The target was DNA polymerase III subunit gamma/tau from Marivirga.

Target sequence: MQERKLITFNEENIKLQLKEFLEKEKNNIGALSANALTNSFKLDGNSIIIQLTNLLEVDAIEQIKADLINYLRGAFGIAELQLNHEVSAQNAIERPYTPKEKLEAMMKKNPALEKLKEKFGLDTDF

Starting minibinder sequence: SAEMILKREILNFLGITFAESLKRGRSVASVRRQVRRIVKYVREEMGVKTLTEEMLLAKIQEYLN

Here is the predicted structure of the unmutated complex.
Amino acid sequence: MQERKLITFNEENIKLQLKEFLEKEKNNIGALSANALTNSFKLDGNSIIIQLTNLLEVDAIEQIKADLINYLRGAFGIAELQLNHEVSAQNAIERPYTPKEKLEAMMKKNPALEKLKEKFGLDTDF
Amino acid sequence: SAEMILKREILNFLGITFAESLKRGRSVASVRRQVRRIVKYVREEMGVKTLTEEMLLAKIQEYLN
Repeated sequence: MQERKLITFNEENIKLQLKEFLEKEKNNIGALSANALTNSFKLDGNSIIIQLTNLLEVDAIEQIKADLINYLRGAFGIAELQLNHEVSAQNAIERPYTPKEKLEAMMKKNPALEKLKEKFGLDTDF
Repeated sequence: SAEMILKREILNFLGITFAESLKRGRSVASVRRQVRRIVKYVREEMGVKTLTEEMLLAKIQEYLN
């Protein structure tokens, strides 16, 4: 049996593989499970950590987890690949930060960036 | 390493800053001049010797997409 060409393990390819999994399994998974896979995710080593918003989504992911893990392990050639999740509080819904919010958070974490802004007169209040 | 972390933070910070400046109509020439000045300072005064103008320009391009 010819194995698929292994795909680089990165965010772009993970998105593509999740999309392919959803299309391939559309008759076998529920709408809640499919929707839960559209959430954002983080990478931590060989672990994909899906950013879920509530416990219903957790249950939905658990229903398909074994099939999804096997699919991803096969696609990337990583036998120890794991699929985990984190849940935000319902009132703390994750949203994209504006560029200004990102810059402010970065300067708060690292004062050297604020000093760089001041020295060169960088515009971060746009 | 500490230097690599600082380099990444500086690239991301400046990448966003200059990409937003370009989106708001600042000229490419003006941005490139400031990039040159800042990279020199970061290399010479902040000790991040591995940060280059090319890296910062690439990061700016990344944030423009």

All structures and effects on binding described here came from computational prediction, not from laboratory measurement.

The first candidate carried T17I in the binder's first helix, where threonine only grazed target L103, L122, D123 and T124. Predicted binding strength was higher than for the starting design. Isoleucine settled against target L103, L122 and T124, probably because a larger, nonpolar side chain suited the two leucines. Elsewhere, binder F13 gained contact with target K117, while binder F18 eased away from target L122. This candidate became the parent sequence, the design to build on and compare against.

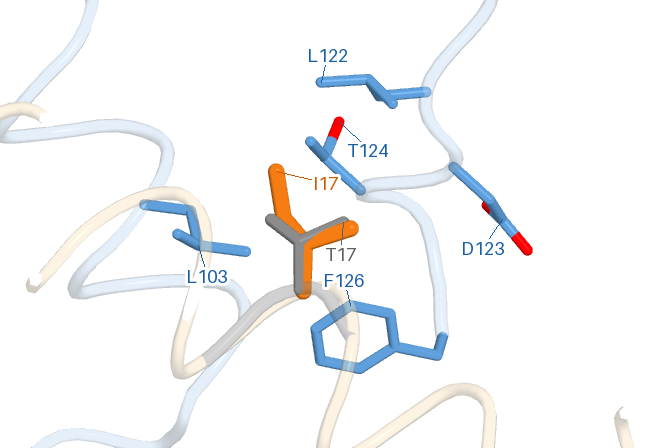
T17I near target L103, L122, D123 and T124, with the old binder overlaid on the new pose (old side chain gray, new one orange, target residues blue). Each close-up shows one of several predicted models, with close polar atoms joined by dashes; some don't hold up in repeat predictions, and the text doesn't count them.

Next came I5N, at a first-helix position with no stable target contact. The modelled complex was likely no different in strength from that of the parent sequence. Asparagine found no lasting partner either, and I5 stayed.

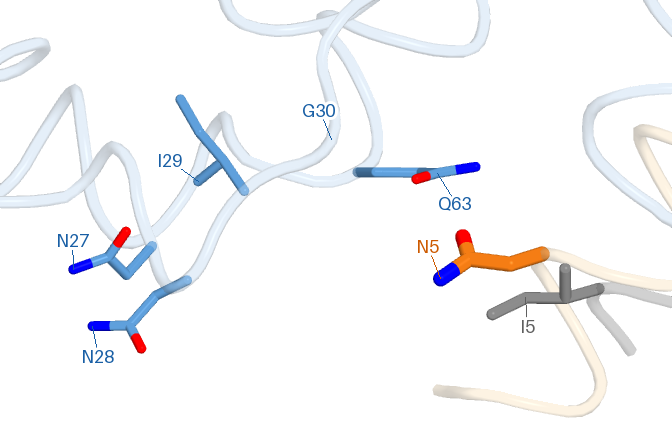
I5N with target N27, N28, I29, G30 and Q63.

F13H replaced a first-helix ring that lay against target L103, M106, M107, L113 and K117. With this mutation, affinity was predicted to fall sharply. The binder could no longer be placed reliably, suggesting that the smaller, more polar histidine was a poor match for this largely hydrophobic patch.

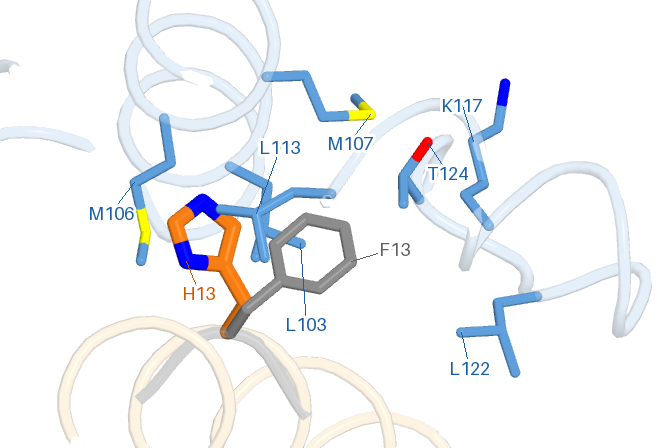
F13H overlaid on the earlier design's pose, among target L103, M106, M107, L113 and K117.

I5K put a positive charge in place of the isoleucine that lacked a steady target partner. Introducing it left predicted binding about the same. Lysine also formed no lasting contact, so the position apparently mattered little to the interface, and the parent sequence was kept.

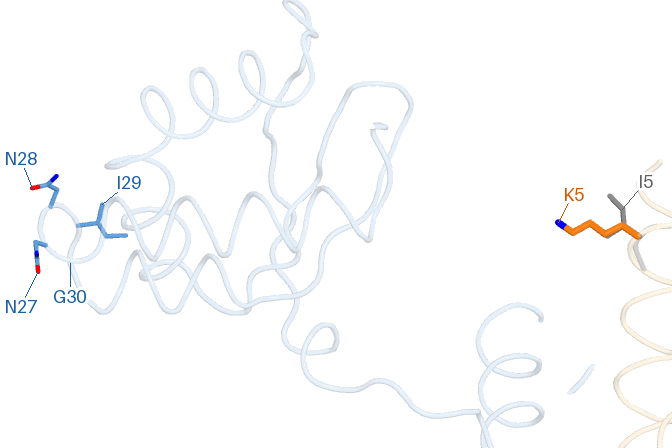
I5K with target N27, N28, I29 and G30.

F18I exchanged a first-helix ring that only brushed target L122. Relative to the parent sequence, computed binding deteriorated. Isoleucine made no stable target contact, and in the binder's second helix Q34 lost its hydrogen bond to the backbone of target F120, while I38 lost its packing against target L122. The ring may have helped position those binder residues, and it was retained.

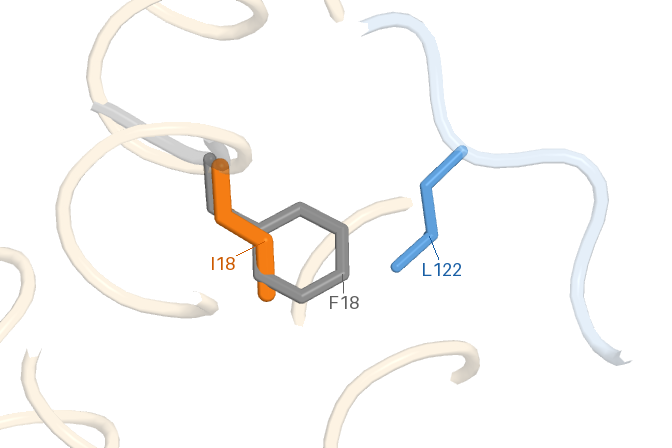
F18I beside target L122.

I16V trimmed one carbon from a first-helix side chain resting on target P99, K102 and L103. Modelled binding strength was higher than for the parent sequence. Valine kept target P99 and L103 but gave up K102. The smaller group may have fitted more comfortably, although the contacts alone did not explain the gain. I16V joined T17I in the parent sequence.

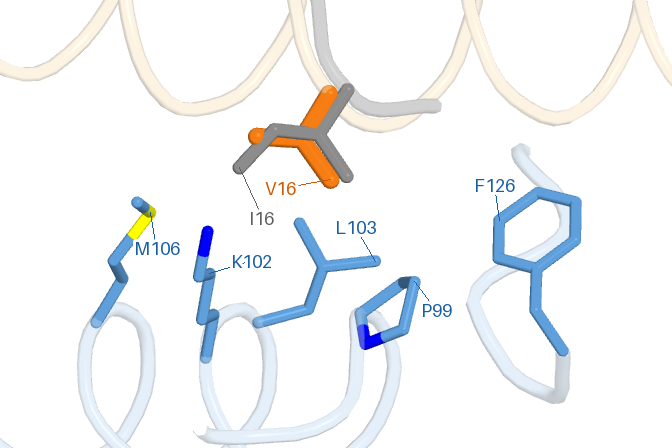
I16V with target P99, K102, L103, M106 and F126.

L14Y altered a first-helix leucine that leaned on target L116. The predicted complex was likely far looser than with the parent sequence. No dependable binding arrangement emerged, perhaps because tyrosine's bulk and hydroxyl could not be accommodated at this nonpolar site.

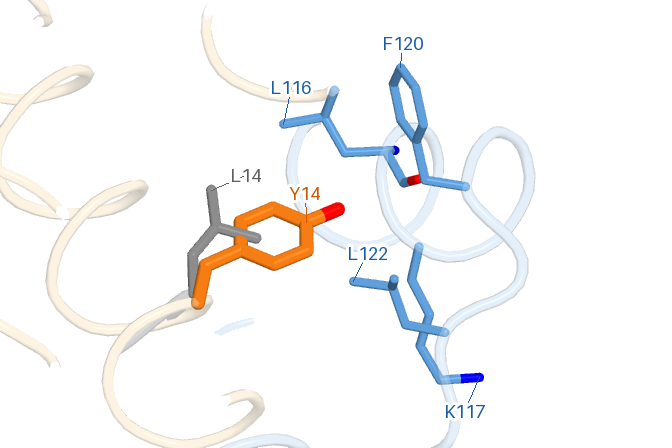
L14Y near target L116, K117, F120 and L122.

E20P replaced a first-helix glutamate that lay against target P99 and F126. For a binder carrying it, affinity was expected to drop steeply. Proline kept only target F126, while binder R24 lost its packing with that residue and binder I38 lost target L122. Shorter reach was a plausible cause, possibly compounded by proline's tendency to disrupt helices.

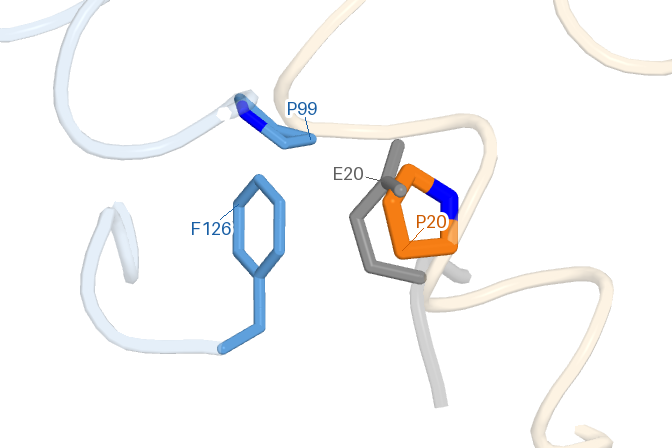
E20P with target P99 and F126.

I10K changed a first-helix residue in light contact with target L113 and L116. Introducing it gave much looser predicted binding. Lysine skimmed only L113, and its charge was probably unwelcome beside the target's leucines, where isoleucine had offered a compact nonpolar shape.

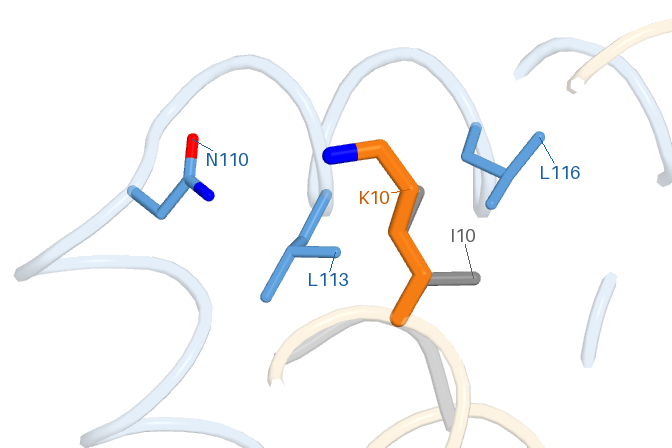
I10K near target N110, L113 and L116.

The next candidate paired L6A with the reversion I17T, both in the first helix. Binder L6 had grazed target N110, and binder I17 had nestled against target L103, L122 and T124. Relative to the parent sequence, modelled binding deteriorated severely, and the binder's placement became uncertain. Undoing the earlier gain at position 17 may have contributed, but the starting design had formed an interface with threonine there, so the loss could not be assigned to either mutation alone.

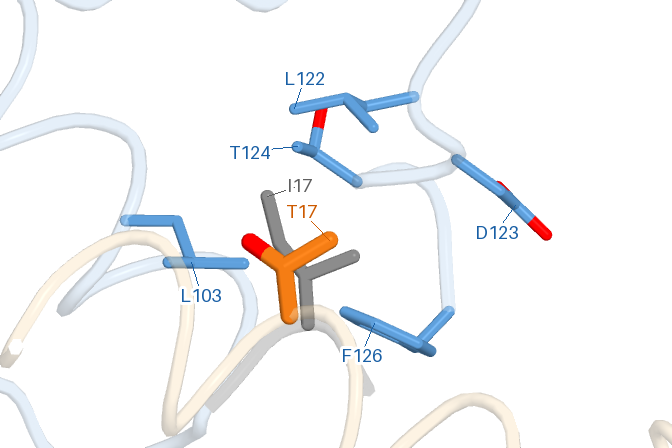
I17T with target L103, L122, D123, T124 and F126.

I17H put a polar ring in place of the same isoleucine, with its contacts to target L103, L122 and T124. Predicted binding strength was far lower than for the parent sequence. Histidine touched target L103, L122, D123 and F126 and hydrogen-bonded to the D123 backbone, but lost T124. As with threonine, polarity seemed to suit this site poorly, and the new hydrogen bond apparently could not compensate.

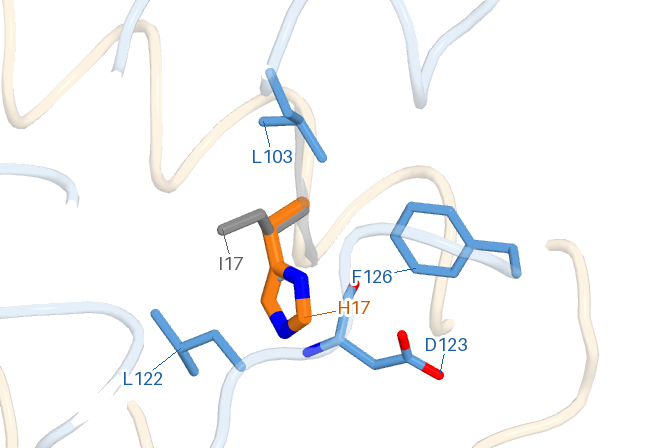
I17H near target L103, L122, D123 and F126, with the old binder overlaid on the new pose.

E20V substituted a short, branched side chain for the glutamate spanning target P99 and F126. The computed complex was likely much looser than with the parent sequence. Like proline, valine retained F126 and lost P99, again suggesting that reach mattered here.

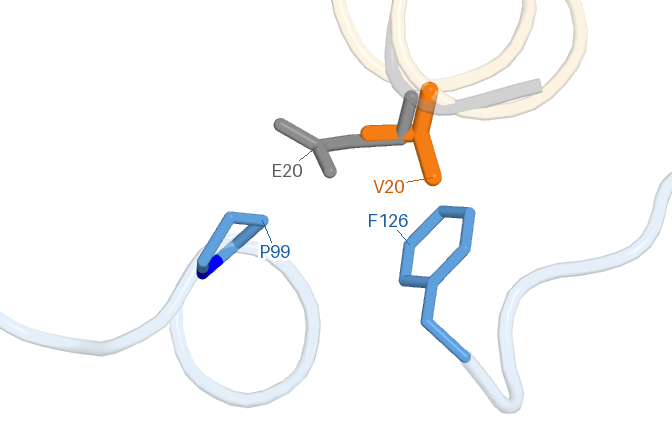
E20V with target P99 and F126.

I10M swapped the isoleucine that lightly touched target L113 and L116 for an unbranched nonpolar side chain. With the binder carrying it, affinity was predicted to fall. Methionine grazed only target L113, and binder F13 lost its contact with target K117. The cost was smaller than with lysine, which suggested that nonpolar character helped but that isoleucine's shape also mattered. Binder I10 stayed.

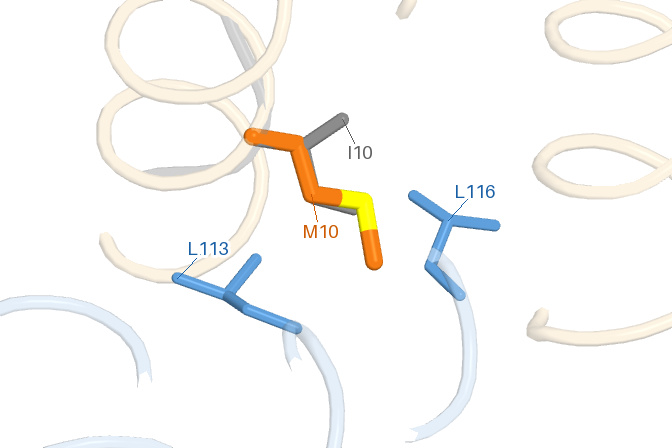
I10M near target L113 and L116.

F18V and E20D were then combined, changing the ring that brushed target L122 and the glutamate that met target P99 and F126. Introducing both produced far looser binding in the prediction, and the binder shifted on the target. Valine had no lasting contact, and aspartate reached only target F126. Binder Q34 lost its hydrogen bond to the target F120 backbone, and binder I38 lost target L122. These losses echoed earlier single mutations at both positions, so either change could have contributed.

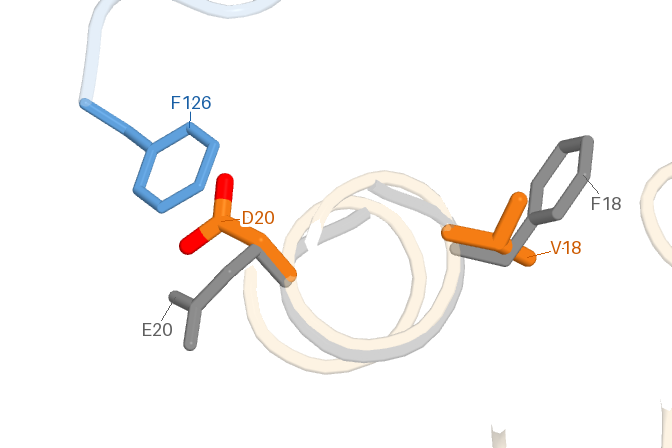
E20D and F18V with target F126, the old binder overlaid on the new pose.

R24Y replaced a first-helix arginine that both rested on target F126 and hydrogen-bonded to its backbone. Relative to the parent sequence, predicted binding worsened. Tyrosine preserved the packing but not the hydrogen bond, whose loss may have accounted for the decline. The parent sequence still carried only T17I and I16V.

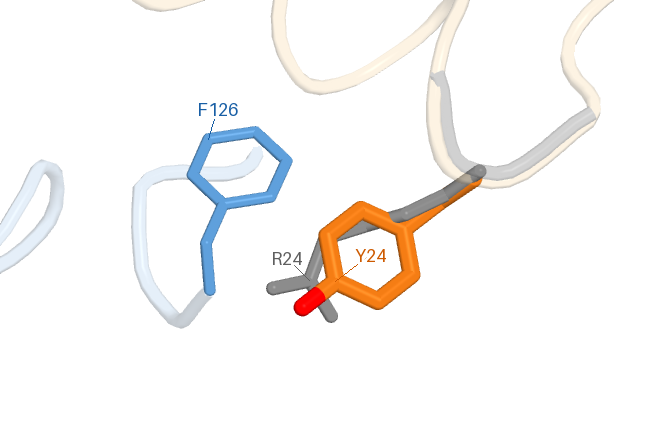
R24Y beside target F126.

S21Y and L64A were tried together. Binder S21, in the first helix, had only glancing contact with target F126, and binder L64, in the third, had no stable target contact. Predicted binding strength was higher than for the parent sequence. Tyrosine lay against target D123 and F126 and hydrogen-bonded to the D123 backbone, while alanine found no partner and binder Q34 lost its hydrogen bond to target F120. The tyrosine's contacts offered a plausible explanation, but neither mutation was tested alone, so the gain belonged to the pair. Both were kept.

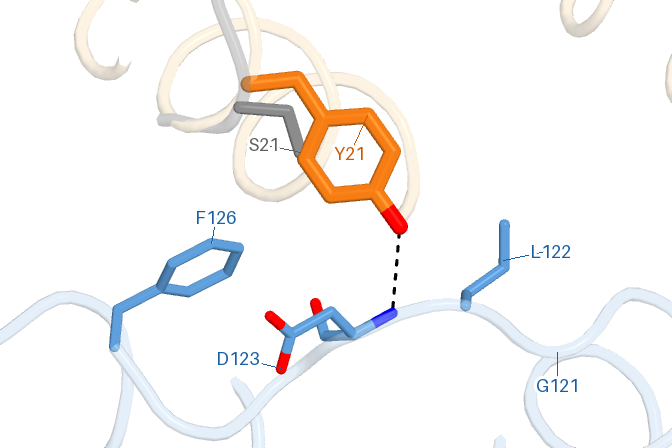
S21Y with target G121, L122, D123 and F126.

The best design overall carried I16V, T17I, S21Y and L64A. It was predicted to bind far better than the starting design, and its interface was modelled with confidence.

Final minibinder sequence: SAEMILKREILNFLGVIFAEYLKRGRSVASVRRQVRRIVKYVREEMGVKTLTEEMLLAKIQEYAN

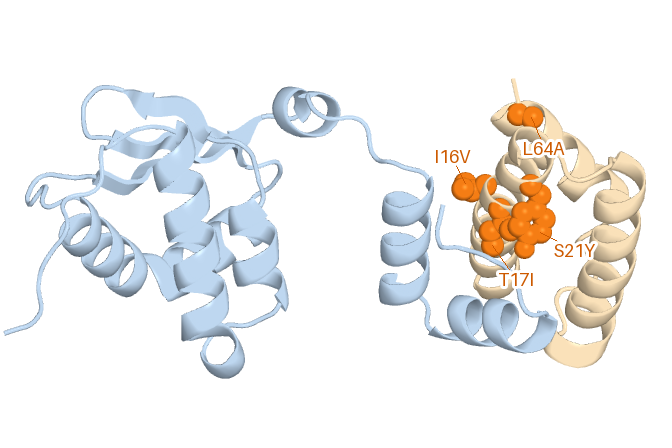
The whole final complex, with the target in pale blue, the binder in pale orange and the side chains changed by I16V, T17I, S21Y and L64A as orange spheres.

The predictions favored a binder whose first helix presented closely fitted nonpolar side chains to the target. Binder F13 covered target L103, M106, M107, L113 and K117, binder L14 met target L116, and binder I17 sat against target L103, L122 and T124. The smaller valine was preferred to isoleucine at binder position 16, beside target P99 and L103. Isoleucine at position 10 and phenylalanine at 18 also outdid their replacements, despite modest direct contact.

Farther along that helix, the predictions favored side chains with reach: glutamate at 20 to span target P99 and F126, and arginine at 24 beside target F126. Tyrosine at 21, hydrogen-bonded to the target D123 backbone, was favored in combination with L64A. In the binder's second helix, R37, I38, Y41 and V42 together covered target L116, K119, F120 and L122, and in the first, E9 hydrogen-bonded to target N110, but none of these positions was varied. Binder position 5 accepted both polar replacements with little effect.

The changes to avoid, according to the predictions, were polar or charged residues at binder positions 10, 13 and 17, methionine at 10, a bulky tyrosine at 14, smaller branched residues at 18, proline or other short side chains at 20, and tyrosine in place of the arginine at 24.